# Side-chain changes in a minibinder against a Pontibacter DUF4296 protein

The target is a DUF4296 domain-containing protein from Pontibacter, possibly a single domain of it.

Target sequence: MIPQPKMVRILADIHTVEALIEQHVSYPDTALMVFNKEQADILEKHGVKQEEFKATYDYYLNHIAEMDKLYEIVVDTLSVRESKEQAAQGIQPQEQDPAPAGPVPPTVN

Starting binder sequence: SYKRYLRRMRKVIKLMRAFLQALREGTEEEVEETGREVVREMARELSEEGILILLQRFGYSVEEAREFLRRYVQPARQ

Backbone model:
């Protein structure tokens, strides 16, 4: 099991790559191959094996309340990264937040 | 932005979990209902590459994920 703080960093990196691939790669098979390579590189950077990541992710898939909490932290992490990147490039963040954090409000299941 | 992408992904993940749970323990009606919901949300919210990445995370092989996309999701986008 990967500790939550490391899992957050890994997922933040992974979802960054997913977003970049979505913007730049139109063919789904090519995108999947590129993503799998990028994910392997991210896992190696964090010193984590593919099996460890899969087992940890499967745990969260079976414990959805914990997954929701994990992804709230991931979203916050990515928001901070996006703001820092835009500030470094001189771009003001343009953000519209039509709903509370996450796709599911806390009071609705 | 990453926020919109992650909101969409989390929504579909929740529906996918419900579908797979119905396959294990549910009735045929529950499987059909949850299956329609997850496919509808995939078609509406995710790119094809996002769908393939998601399905691989849930344990589909590349070939199974491609067949799921072709068979169920692409028609739902029509």
């Amino acid at each position: 099991m990967i500790p939550q703080p490391k899992m957050v960093r890994i997922l933040a990196d992974i979802h960054t790559v997913e977003a970049l691939i979505e913007q730049h790669v139109s063919y789904p098979d090519t995108a999947l191959m590129v993503f799998n390579k990028e994910q392997a590189d991210i896992l190696e950077k964090h010193g984590v094996k593919q099996e460890e990541f899969k087992a940890t992710y499967d745990y969260y898939l079976n414990h959805i309340a914990e997954m929701d909490k994990l992804y709230e932290i991931v979203v916050d992490t990515l928001s901070v990264r996006e703001s820092k990147e835009q500030a470094a490039q001189g771009i003001q963040p343009q953000e519209q937040d039509p709903a509370p954090a996450g796709p599911v409000p806390p009071t609705v299941n | 932005s990453y926020k919109r992408y992650l909101r969409r992904m989390r929504k579909v993940i929740k529906l996918m979990r419900a579908f797979l749970q119905a396959l294990r323990e549910g009735t045929e009606e529950e499987v059909e209902e949850t299956g329609r919901e997850v496919v509808r949300e995939m078609a509406r919210e995710l790119s094809e590459e996002g769908i393939l990445i998601l399905l691989q995370r849930f344990g589909y092989s590349v070939e199974e994920a491609r067949e799921f996309l072709r068979r169920y999701v692409q028609p739902a986008r029509q």

Every structure described here, and every gain, loss or tie, is a computed estimate rather than a measurement.

1. Problem: What do Arg57Asn in binder helix 3 and Arg66Asn in helix 4 do to the starting design? Solution: Predicted binding is reduced, so the start remains the working design. The arginines form salt bridges with target Glu18 and Asp29, respectively, which neutral asparagine cannot do. Losing that charge pairing is a plausible cost, although the variant cannot be placed reliably on the target.

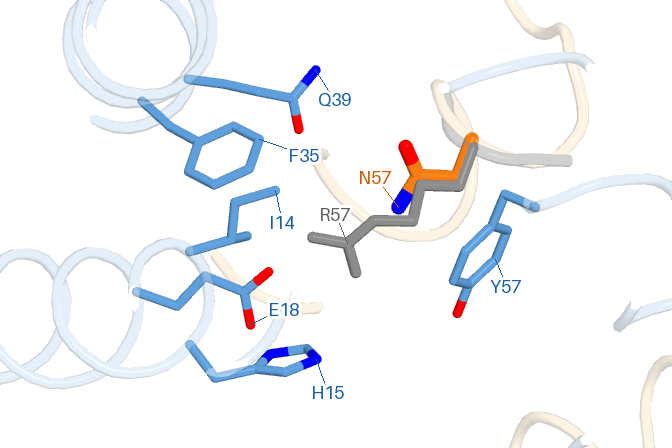
Arg57Asn, overlaid on the earlier pose near target Glu18 and Tyr57, with the old side chain gray, the new one orange and target residues blue. Dashes in these pictures mark polar contacts in a single prediction; only those that persist from model to model count as bonds in the text.

2. Problem: Does removing a hydroxyl from helix 1 with Tyr2Phe matter? Solution: Predicted binding is essentially unchanged, and Tyr2 stays. Tyrosine lies against target Thr16, Ala19, Leu78 and Glu82, while phenylalanine keeps Ala19 and Glu82 in a shifted pose. The hydroxyl appears dispensable in this setting.

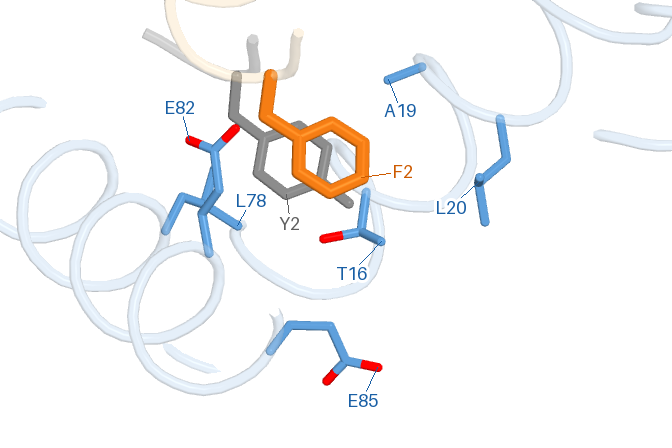
Tyr2Phe beside target Thr16, Ala19, Leu78 and Glu82.

3. Problem: What happens with Leu6Ala in helix 1 and Glu49Phe in helix 3? Solution: The predicted effect is strongly positive, and both mutations enter the working design. Binder Glu49 sits close to target Glu22, a like charge. Phenylalanine removes that pairing and nestles among target Glu18, Ile21, Glu22, Ala31, Leu32 and Phe35 as the binder repositions. Ala6 keeps target His15 but gives up Tyr71, Val75 and Leu78. Covering a largely nonpolar patch with a ring probably helps, though this design cannot separate the two mutations.

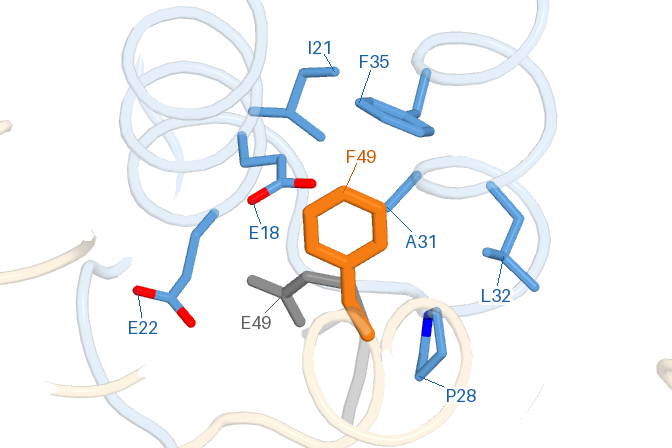
Glu49Phe among target Ile21, Glu22, Ala31, Leu32 and Phe35.

4. Problem: How does helix 1 respond to Tyr5Trp with Arg17Pro? Solution: This design scores far below the working design and is dropped. Tryptophan preserves tyrosine's contacts, including the hydrogen bond to target Glu18. Proline still touches target Ile64 but loses arginine's hydrogen bond to the target's Leu61 backbone. Because proline also tends to disrupt helices, it is the likelier culprit.

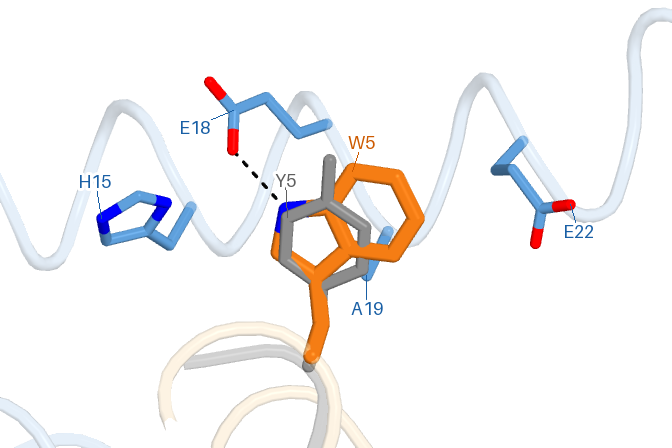
Tyr5Trp with target His15, Glu18, Ala19 and Glu22.

5. Problem: What about Arg17Val in helix 1 with Ile53Arg in helix 3? Solution: The predicted effect is negative, and neither is kept. Val17 loses the hydrogen bond to target Leu61. Arg53 gains a salt bridge with target Glu18, but also lies against the target's Leu32 and Phe35. Either the missing bond or a charge beside nonpolar groups could outweigh the new bridge.

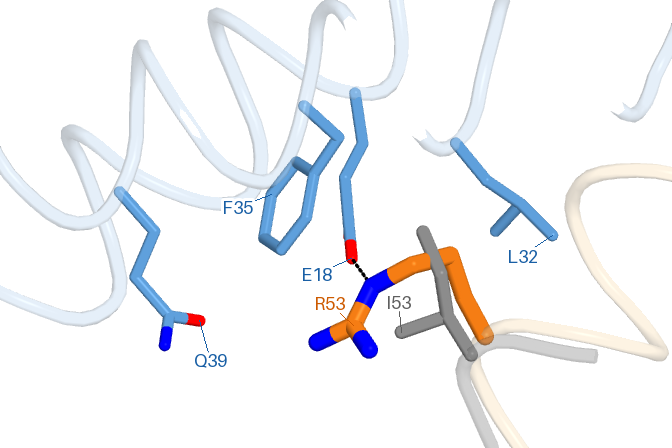
Ile53Arg near target Glu18, Leu32 and Phe35.

6. Problem: What does trimming one carbon with Ile13Val in helix 1 do? Solution: Predicted binding is sharply reduced, so Ile13 stays. Isoleucine touches target Met67 and Tyr71, whereas valine reaches only Met67. Binder Arg10 also loses its hydrogen bond to the backbone of target Asp68, and binder Lys14 no longer rests against that residue. The small trim seems to loosen a whole stretch of the helix.

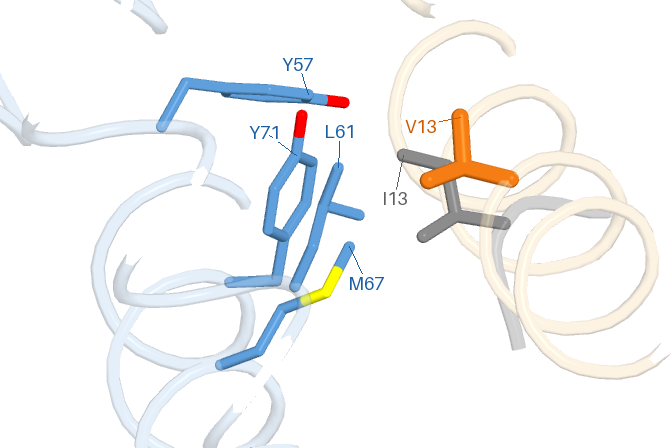
Ile13Val facing target Met67 and Tyr71.

7. Problem: How does an aliphatic side chain, Tyr2Leu, fare at the start of helix 1? Solution: It scores far below the working design and is set aside. Leucine touches target Thr16, Leu78 and Glu82, with a backbone hydrogen bond to the last, but lets go of Ala19 and Leu20. Binder Tyr5 and Arg10 lose contacts too. Since phenylalanine is tolerated in the starting design, this position may prefer a flat aromatic ring.

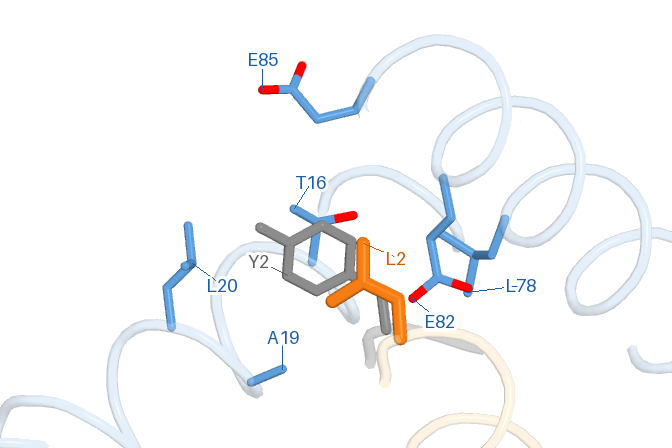
Tyr2Leu amid target Thr16, Ala19, Leu20, Leu78 and Glu82.

8. Problem: What comes of pairing Lys3Arg and Met9Ala in helix 1? Solution: Predicted binding is reduced, and the working design stands. Arg3 adds a hydrogen bond to target Ser79 and salt bridges to target Glu95 and Asp97. However, Ala9 only grazes target His15, on which methionine rests, and binder Tyr5 loses its His15 contact and its hydrogen bond to target Glu18. The new charge pairs may be worth less than the packing around His15.

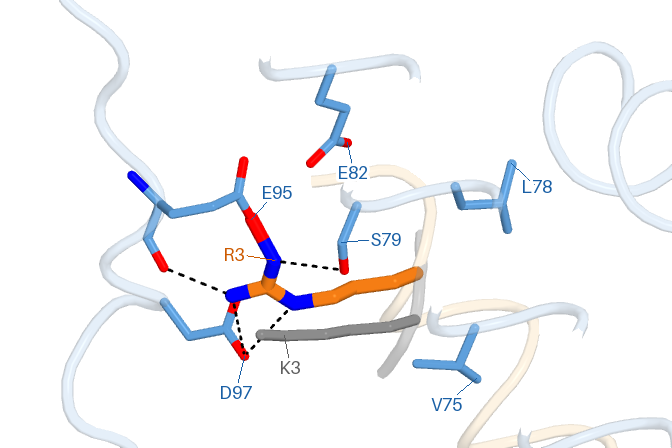
Lys3Arg with target Val75, Ser79, Glu95 and Asp97.

9. Problem: What if Tyr2Leu comes with Tyr5His, one helical turn along? Solution: The predicted effect is strongly negative, and both tyrosines remain. Leu2 again misses target Ala19 and Leu20. The smaller His5 ring keeps a hydrogen bond to target Glu18 but no longer covers target Ala19 or Glu22. Tyr2Leu is already very costly alone, so histidine's share is unclear.

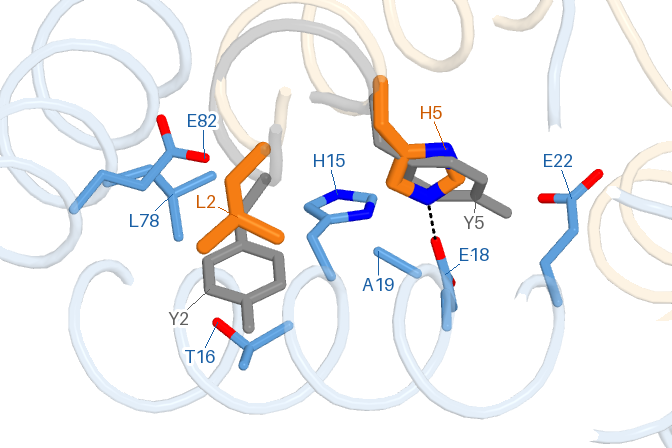
Tyr2Leu and Tyr5His near target His15, Glu18, Ala19 and Leu78.

10. Problem: How do two acidic mutations, Arg17Glu in helix 1 and Phe49Glu in helix 3, compare? Solution: Together they score far below the working design and are discarded. Binder Glu17 loses the hydrogen bond to target Leu61, and Glu49 retains only target Ala31 from the ring's broad footprint. This fits a need for nonpolar bulk at position 49, though either mutation could contribute.

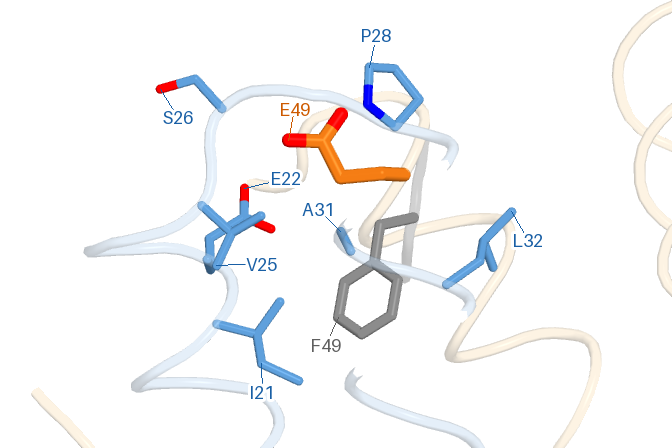
Phe49Glu beside target Ile21, Glu22, Ala31 and Leu32.

11. Problem: What does a positive charge from Met9Arg do in helix 1? Solution: Predicted binding is greatly reduced, so Met9 stays. Arginine keeps target His15, reaches target Tyr71 and forms a salt bridge with target Glu18. Meanwhile, binder Arg57 loses its own bridge to Glu18, and binder Tyr5 comes away from His15. The new bridge apparently just replaces an old one, perhaps at the price of partly burying a charge.

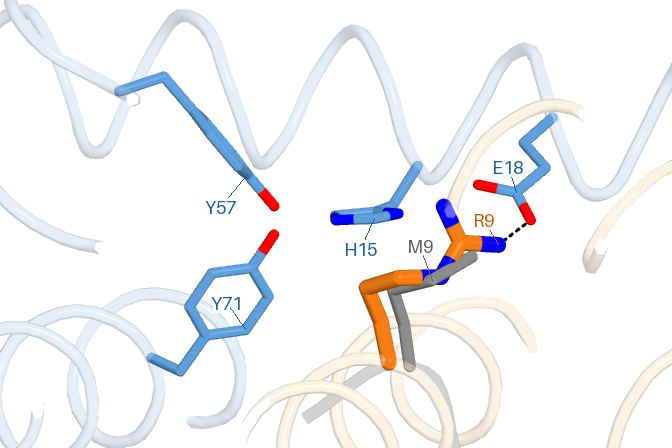
Met9Arg among target His15, Glu18, Tyr57 and Tyr71.

12. Problem: Does removing a charge from helix 1 with Lys3Asn make a difference? Solution: The design scores about level with the working design, which keeps Lys3. Both side chains touch target Ser79, and asparagine adds a hydrogen bond to it and a contact with target Leu78. A positive charge seems optional here.

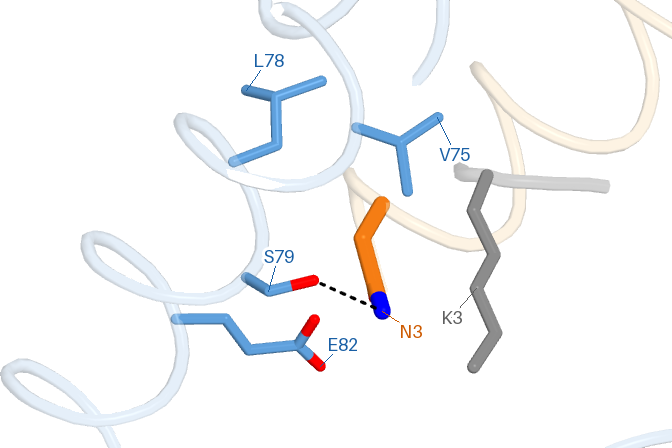
Lys3Asn next to target Leu78 and Ser79.

13. Problem: What follows from Arg10Tyr in helix 1 and Glu48Asp in helix 3? Solution: Predicted binding is improved, and this becomes the working design. Tyr10 gives up arginine's salt bridge with target Asp68 but hydrogen bonds to both its side chain and its backbone. The ring lies against target Met67 and Tyr71, which binder Ile13 no longer touches. Asp48 settles onto target Pro28, which glutamate only brushes. A closer fit at either site could explain the gain.

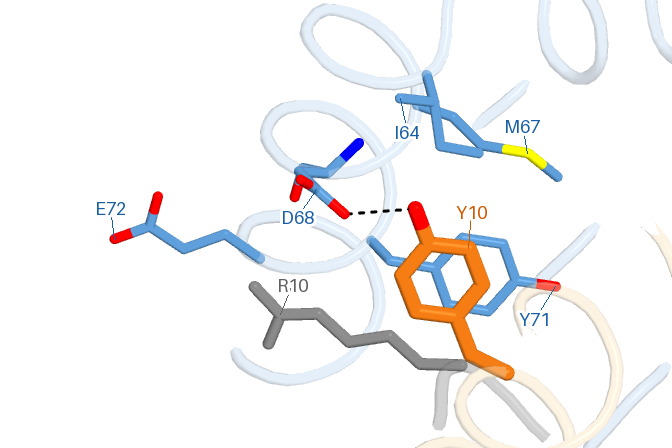
Arg10Tyr with target Met67, Asp68, Tyr71 and Glu72.

14. Problem: How does Ser1Gln at the binder's N-terminus fare? Solution: Its predicted effect is negative, and Ser1 is retained. Serine hardly reaches target Glu82, whereas glutamine hydrogen bonds to it. In exchange, binder Tyr2 and Lys3 lose their backbone hydrogen bonds to Glu82. The longer side chain may displace a better arrangement, in which the acid caps the start of the helix.

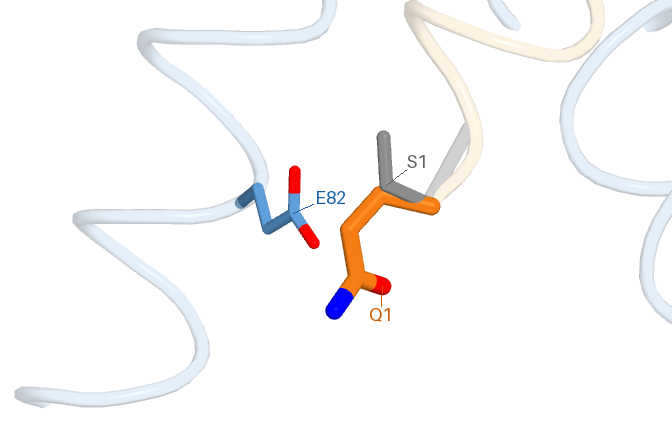
Ser1Gln beside target Glu82.

15. Problem: What does trimming one carbon with Ile53Val in helix 3 do? Solution: This design scores above the working design and replaces it. Valine keeps target Phe35 and releases target Glu18, which also loses its hydrogen bond with binder Tyr5. Binder Phe49 now reaches target Pro28, binder Leu52 meets target Leu32, and binder Arg57 hydrogen bonds to target Gln39. The smaller side chain may let its neighbors sit closer.

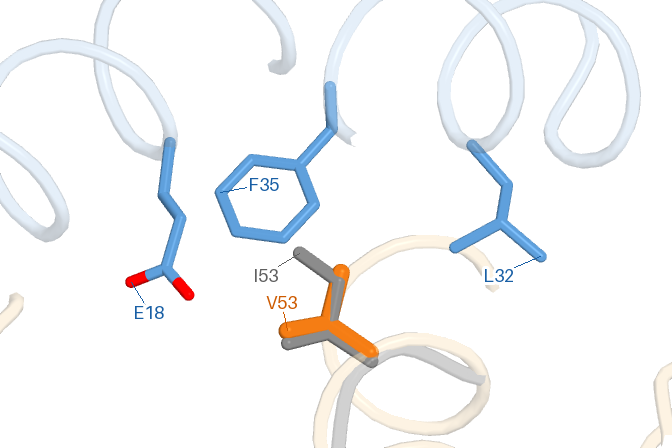
Ile53Val near target Glu18, Leu32 and Phe35.

16. Problem: What is the effect of Ser1Asp at the N-terminus with Phe49Asp in helix 3? Solution: Predicted binding is sharply reduced, and neither is carried forward. Asp1 only skims target Gln23 and Glu82. Asp49 keeps just target Ala31, and binder Leu52 loses target Leu32. As in design 10, an acid replacing the ring is the probable cause, though it is not tested alone.

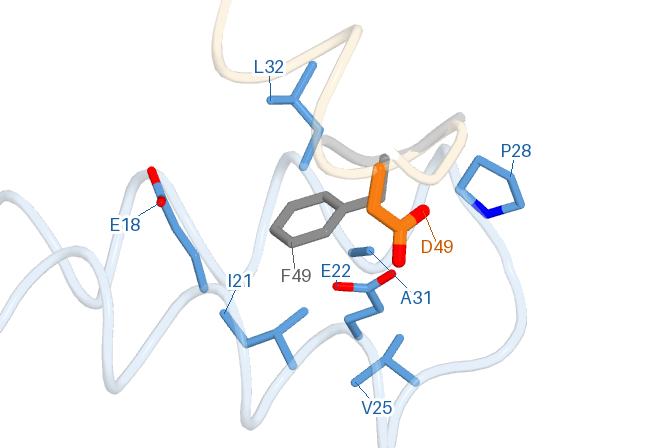
Phe49Asp among target Ile21, Glu22, Pro28, Ala31 and Leu32.

The best design overall is design 15, which carries Leu6Ala, Arg10Tyr, Glu48Asp, Glu49Phe and Ile53Val. Its predicted binding is far above that of the start, and its interface is modelled with confidence.

Final binder sequence: SYKRYARRMYKVIKLMRAFLQALREGTEEEVEETGREVVREMARELSDFGILVLLQRFGYSVEEAREFLRRYVQPARQ

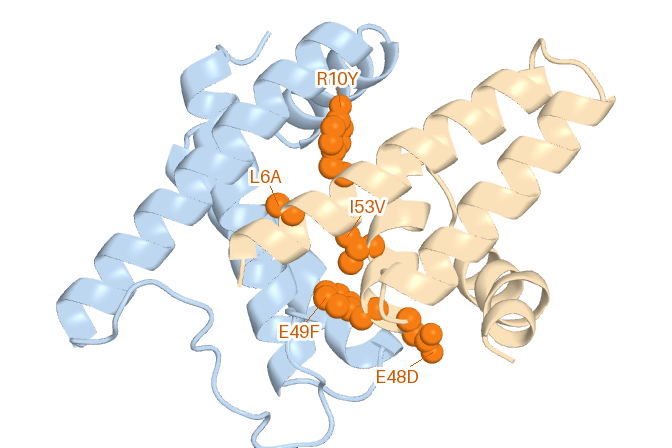
The final complex, with the target pale blue, the binder pale orange and the side chains that differ from the start as orange spheres.

Against this target, the predictions favor an interface carried by binder helices 1 and 3. On helix 3, they favor phenylalanine at position 49 over the target's Ile21, Ala31, Leu32 and Phe35, with a compact valine at 53. On helix 1, they favor an aromatic ring at 2, methionine at 9 against target His15, and isoleucine over valine at 13, at least alongside Arg10. Binder Tyr10 and Asp48 are favored as a pair, while position 3 accepts lysine or asparagine. Arginines at 17, 57 and 66 supply polar contacts that look worth keeping, although that evidence comes only from paired mutations.

The predictions argue against an acid at binder position 49, leucine at 2, arginine at 9, glutamine at 1 and probably proline at 17. They also give little reward for adding salt bridges at the expense of existing contacts: the designs that introduce a bridging arginine at 3, 9 or 53 all score below the working design.